# Fitting a helical minibinder to Pseudomonas hemopexin

How does a helix cover greasy side chains when charged groups and exposed backbone lie right beside them? This site on Pseudomonas hemopexin poses that problem, mixing leucines and isoleucines with lysines, an aspartate and polar loops.

The target sequence: MPTLKNFVTVDWRSGADAIHFFFKDTNQYSRFNTGDNEVPKGYPREITIDRWDSFHSFAKKLRFGFTTTDMPGEITGFDSDVSWLFFYEDDMPAVCKYDQDADKVSYTKFVKDTVWAPLLPYFDRIVAGTWLDLIGKSFVFKFIMSDGNHFIFDYKKSLLNYPAISPTSWNGLERFNNRVITGVQKDRTFADNYFYIFLTDSQYLIYNLQLNSVQSGPHAVNDVNWPGLLRD

The starting 77-residue binder: MTEEEQVAFLERLAEAFDNGDFDESIRLMREFAEQDKAAFRRYALNIEVFISIAEASGLFTDEQMEEIRAEYERLLQ

All structures and binding effects here are inferred by computation, not observed. Each variant is built on the incumbent, the best design so far, and compared with it.

## Around the target's Ile135 loop

Does mutating leucine 10 to methionine, glutamate 48 to arginine and phenylalanine 50 to tyrosine tighten or loosen the modelled complex? It loosens it, so the starting design stays. On helix 1, Met10 touches the target's Ile135 as leucine did. On helix 3, Arg48 and Tyr50 gain hydrogen bonds to the target backbone at Pro167 and Ile135, respectively, but the binder's Asn46 loses its own bond to Ile135. This variant alone cannot assign blame.

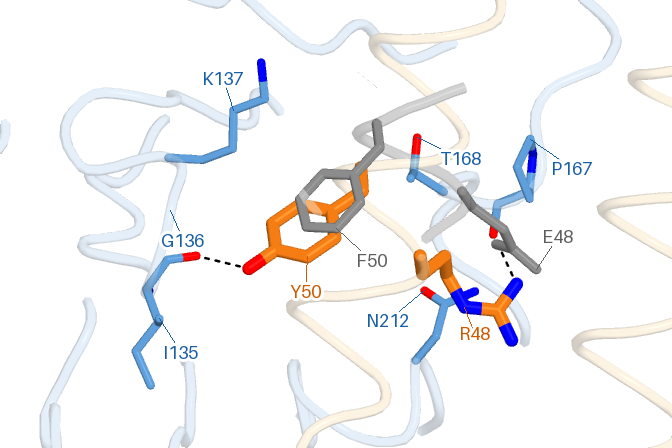
Glutamate 48 to arginine and phenylalanine 50 to tyrosine near Ile135, Lys137, Pro167 and Thr168, with old side chains gray, new ones orange and target residues blue. Dashes in these pictures mark polar contacts in a single prediction; the text counts only contacts that most of the models share.

Is the predicted effect of aspartate 18 to glutamate positive, negative or null? Strongly negative, and the variant is dropped. Asp18, on helix 1, forms a salt bridge with the target's Lys137 and rests against Lys157. With glutamate, the binder cannot be placed reliably. The charge is unchanged, which suggests that side-chain length matters here.

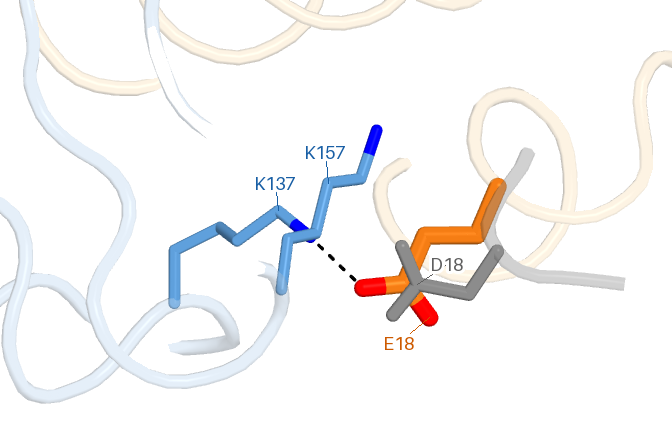
Aspartate 18 to glutamate, with the target's Lys137 and Lys157.

Does phenylalanine 50 to tyrosine, on its own, compromise predicted binding? No, it strengthens it, and this variant becomes the incumbent. The ring still lies against the target's Gly136 and Lys137, while the added hydroxyl offers a polar partner for the loop, where Tyr50 now hydrogen-bonds to the Ile135 backbone. The earlier loss therefore probably involved Met10, Arg48 or both.

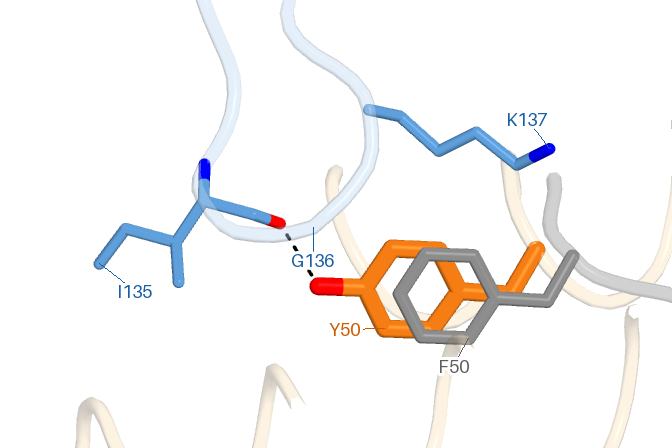
Phenylalanine 50 to tyrosine beside the target's Ile135, Gly136 and Lys137.

## Helices 3 and 4

What happens to the modelled complex with asparagine 46 to histidine, glutamate 48 to aspartate and isoleucine 53 to leucine? It is about as tight as before, and the incumbent stays. These helix 3 mutations largely preserve existing chemistry. His46 keeps the bond to the target's Ile135 backbone and adds packing there, Asp48 settles against Pro167 and Thr168, and Leu53 keeps isoleucine's partners. Possibly offsetting the gains, the binder's Glu55 loses its hydrogen bond to the target's Asn161.

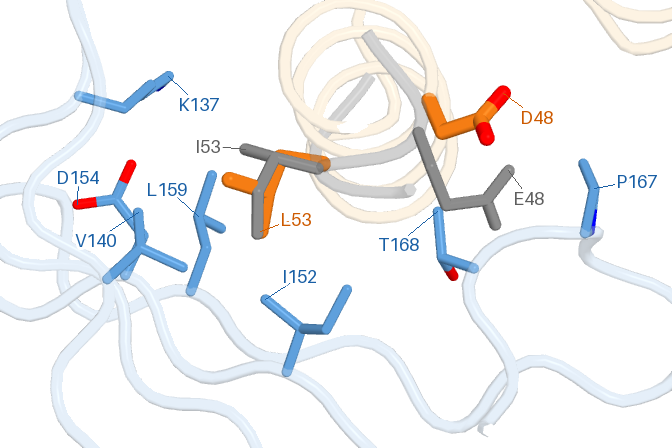
Isoleucine 53 to leucine and glutamate 48 to aspartate, with the target's Lys137, Ile152, Asp154, Pro167 and Thr168.

Is the effect of glutamate 73 to leucine on computed affinity positive, negative or null? Essentially null, so it is set aside. This helix 4 glutamate has no lasting contact with the target, and leucine only grazes the target's Pro167, probably burying too little surface to matter.

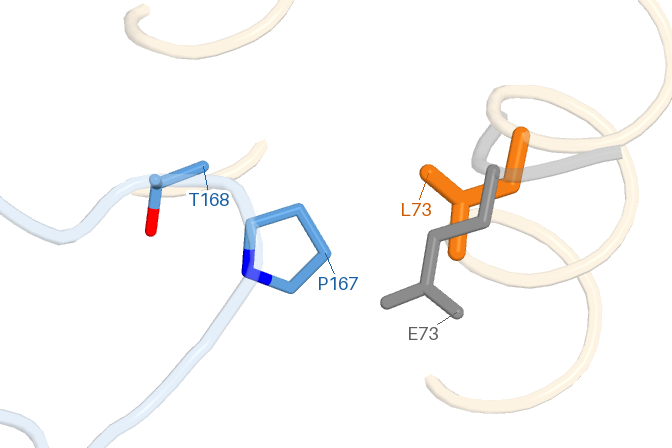
Glutamate 73 to leucine near the target's Pro167 and Thr168.

## The flanks of the interface

Does leucine 10 to aspartate compromise predicted binding? No, binding is about the same, and leucine stays. Position 10 stops touching the target's Ile135, and the binder's Val7 and Ala14 also leave that loop. Meanwhile its Asp18 switches salt-bridge partner from Lys137 to Lys157, and its Arg42 reaches the target's Phe190 and Gln210. These new contacts may compensate for the lost hydrophobic packing.

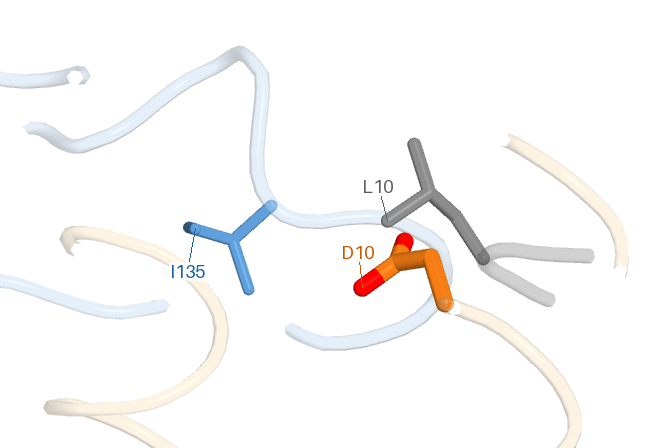
Leucine 10 to aspartate, with the target's Ile135.

Does glutamate 11 to glutamine tighten or loosen the modelled complex? Neither, and the incumbent stands. Both side chains merely brush the target's Ile135 from helix 1, so the charge seems to matter little. New hydrogen bonds from the binder's Arg42 backbone and Asn46 to the target's Gln210 bring no evident gain.

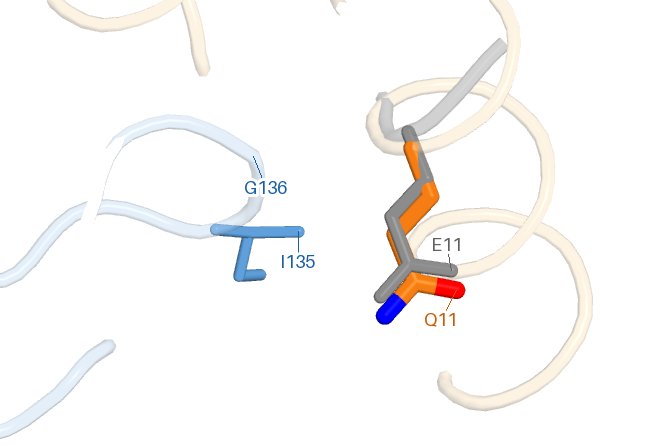
Glutamate 11 to glutamine beside the target's Ile135 and Gly136.

How does glutamate 73 to threonine affect predicted affinity? Hardly at all, and it is not kept. Like glutamate, threonine makes no persistent contact with the target. The binder's Leu45 loses contacts with the target's Leu132, Leu209 and Gln210, while its Arg42 and Glu48 gain others, with no clear net effect.

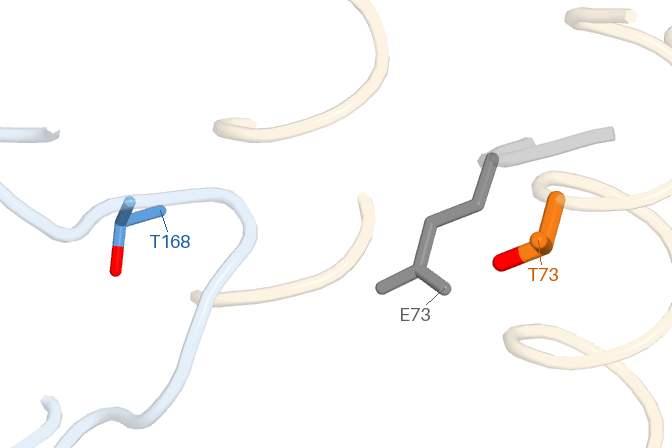
Glutamate 73 to threonine, with the target's Thr168.

Does arginine 41 to tryptophan compromise modelled binding? No, it is roughly unchanged, and arginine remains. This helix 3 arginine only skims the target's Gln210 and Leu211, and tryptophan finds no stable contact. A large ring presumably adds little without a surface to cover.

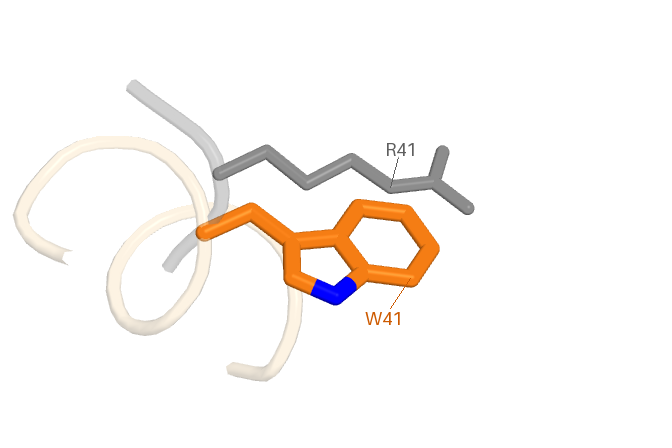
Arginine 41 to tryptophan, with no target residue close enough to draw.

In the model, does arginine 41 to lysine tighten or loosen the complex? Neither, so the incumbent is retained. Lysine keeps the positive charge and a faint touch on the target's Leu211, while the binder's Arg42 picks up the target's Phe190. Position 41 appears peripheral.

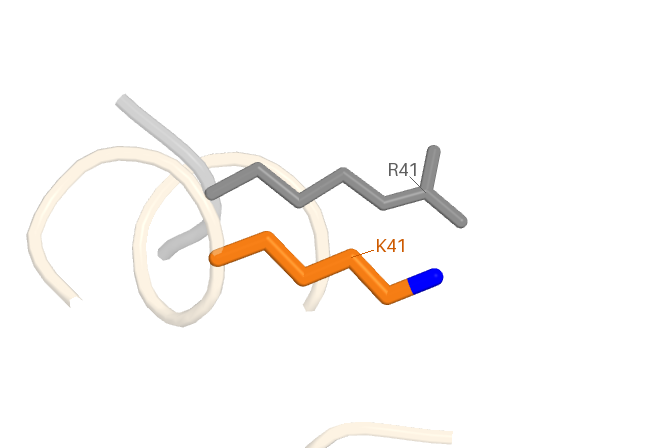
Arginine 41 to lysine, with no target residue near enough to show.

## Lys137 and the Thr168 loop

Is the predicted effect of aspartate 18 to tyrosine positive, negative or null? Strongly negative, and aspartate stays. Tyrosine cannot replace the salt bridge to the target's Lys137, and again no trustworthy placement emerges. Taken with the glutamate variant, this suggests that the site favors a short acid.

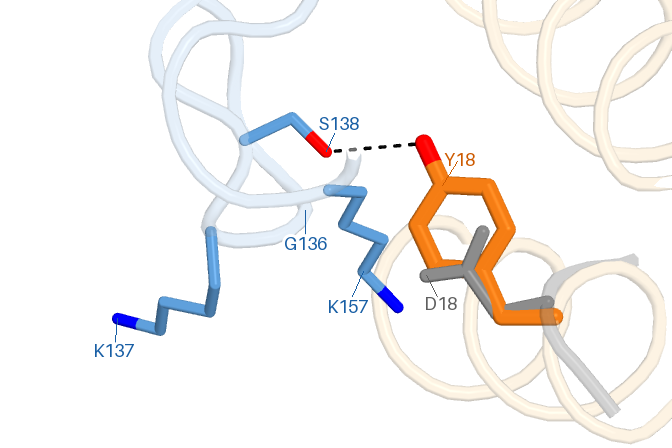
Aspartate 18 to tyrosine among the target's Gly136, Lys137, Ser138 and Lys157.

Does combining asparagine 46 to histidine, glutamate 48 to aspartate and glutamate 73 to leucine compromise predicted binding? No, it strengthens it, and all three enter the incumbent. His46 keeps asparagine's contacts with the target's Leu134 and Ile135 backbone while adding packing on Ile135. Asp48 and Leu73 both lie against the target's Thr168, where the glutamates made little or no contact. The binder's Leu45 trades the target's Leu134 for Lys142 and Asn212.

Leu73 alone made no difference, nor did the other two alongside Leu53. The mutations may cooperate, or Leu53 may have masked a benefit, so none earns individual credit.

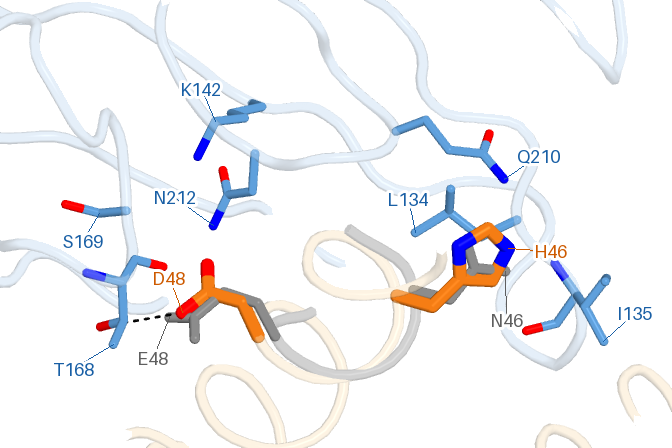
Glutamate 48 to aspartate and asparagine 46 to histidine, with the target's Leu134, Ile135, Lys142 and Thr168.

## Along the face of helix 3

Does isoleucine 53 to tyrosine tighten or loosen the modelled complex? It loosens it greatly, and isoleucine stays. Ile53 nestles among the target's Lys137, Ile152, Asp154 and Leu159. Tyrosine gains a hydrogen bond to Asp154 but leaves Ile152 and Leu159 for Val140 and Leu160. The binder's Ser52 also loses its bond to the target's Asn161, and helix 1 loses contacts with Ile135. Since leucine was tolerated in combination, the ring is probably too bulky.

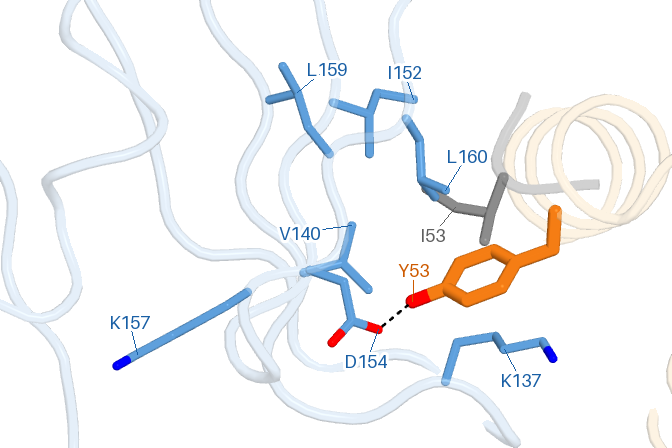
Isoleucine 53 to tyrosine among the target's Lys137, Val140, Ile152, Asp154, Leu159 and Leu160.

What is the effect of alanine 56 to glutamine on computed affinity? Negative, so alanine remains. It sits lightly against the target's Leu159, Leu160 and Asn161, whereas glutamine extends to Ser166 and Pro167. The binder's Ser52 and Glu55 both lose their hydrogen bonds to Asn161, suggesting that the longer side chain displaces this end of the helix.

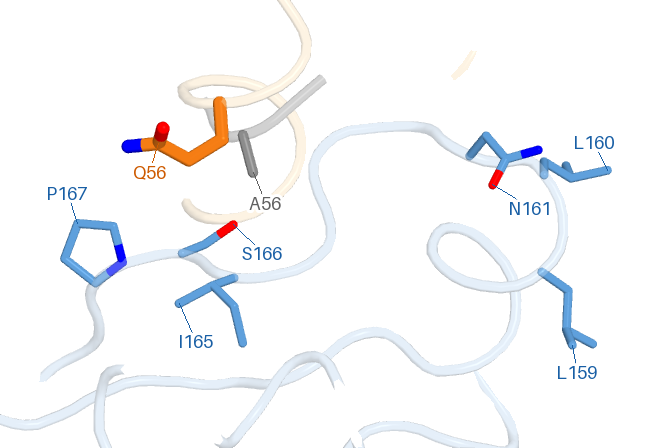
Alanine 56 to glutamine near the target's Leu159, Asn161, Ser166 and Pro167.

Does tyrosine 43 to asparagine compromise predicted binding? No, it improves it, and the variant becomes the incumbent. Tyr43 rests on the target's Phe190, while the smaller asparagine only grazes Phe190 and Gln210. The contacts do not explain the gain.

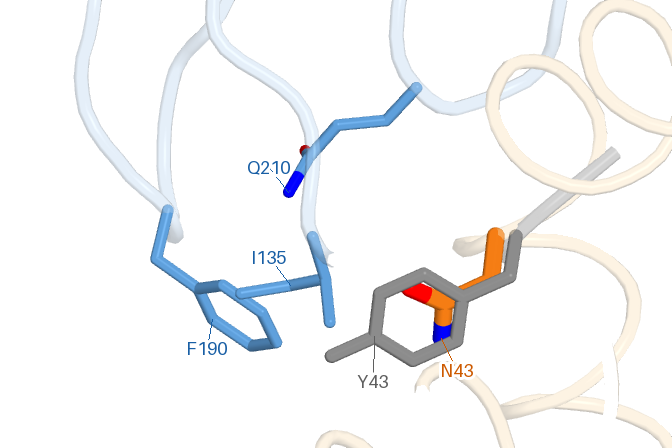
Tyrosine 43 to asparagine, with the target's Ile135, Phe190 and Gln210.

Does valine 49 to aspartate tighten or loosen the modelled complex? It loosens it greatly, and valine is kept. Val49 covers the target's Leu134 and Val140. Aspartate gives up both, touching Ile152 and forming a salt bridge with Lys142, while the binder's Ala44 and Leu45 lose contacts too. Stripping water from a charge in such greasy surroundings probably costs more than the salt bridge returns.

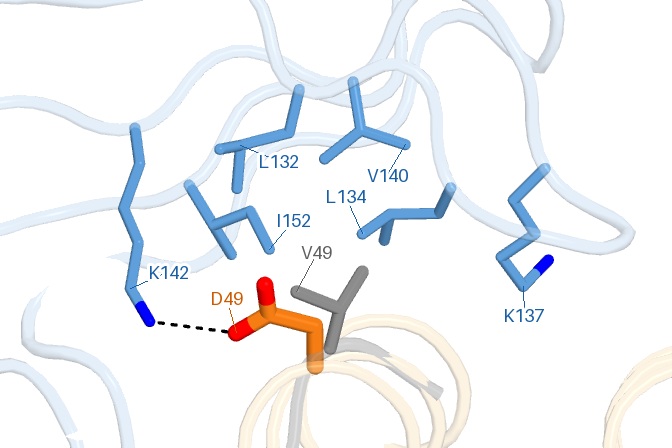
Valine 49 to aspartate among the target's Leu134, Val140, Lys142 and Ile152.

## The whole interface

The best design carries Asn43, His46, Asp48, Tyr50 and Leu73. It is predicted to bind far better than the start, with a confidently modelled interface.

Its sequence: MTEEEQVAFLERLAEAFDNGDFDESIRLMREFAEQDKAAFRRNALHIDVYISIAEASGLFTDEQMEEIRAEYLRLLQ

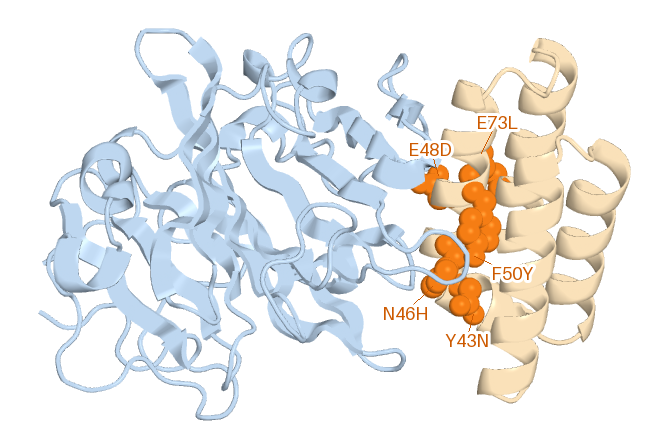
The final complex, with the target pale blue, the binder pale orange and the side chains that differ from the start as orange spheres.

What does this target want from a binder? The predictions favor an aliphatic core on helix 3, with Val49 over the target's Leu134 and Val140, and Ile53 against Ile152 and Leu159. The binder's Leu45, never varied, adds packing on the target's Leu132 and Leu209.

Around that core, they favor a short acid at binder position 18 for the target's Lys137, and rings at 46 and 50 that can both pack and hydrogen-bond along the Ile135 loop. Asp48 and Leu73, facing the target's Thr168, are favored as a set with His46. Asparagine is preferred to tyrosine at 43, and a small residue at 56 appears to preserve the bonds to the target's Asn161. Positions 10, 11 and 41 tolerate the single mutations tried.

The predictions argue against a charge at 49, a bulky ring at 53, a long side chain at 56 and a larger residue at 18, even when the change brings a new hydrogen bond or salt bridge.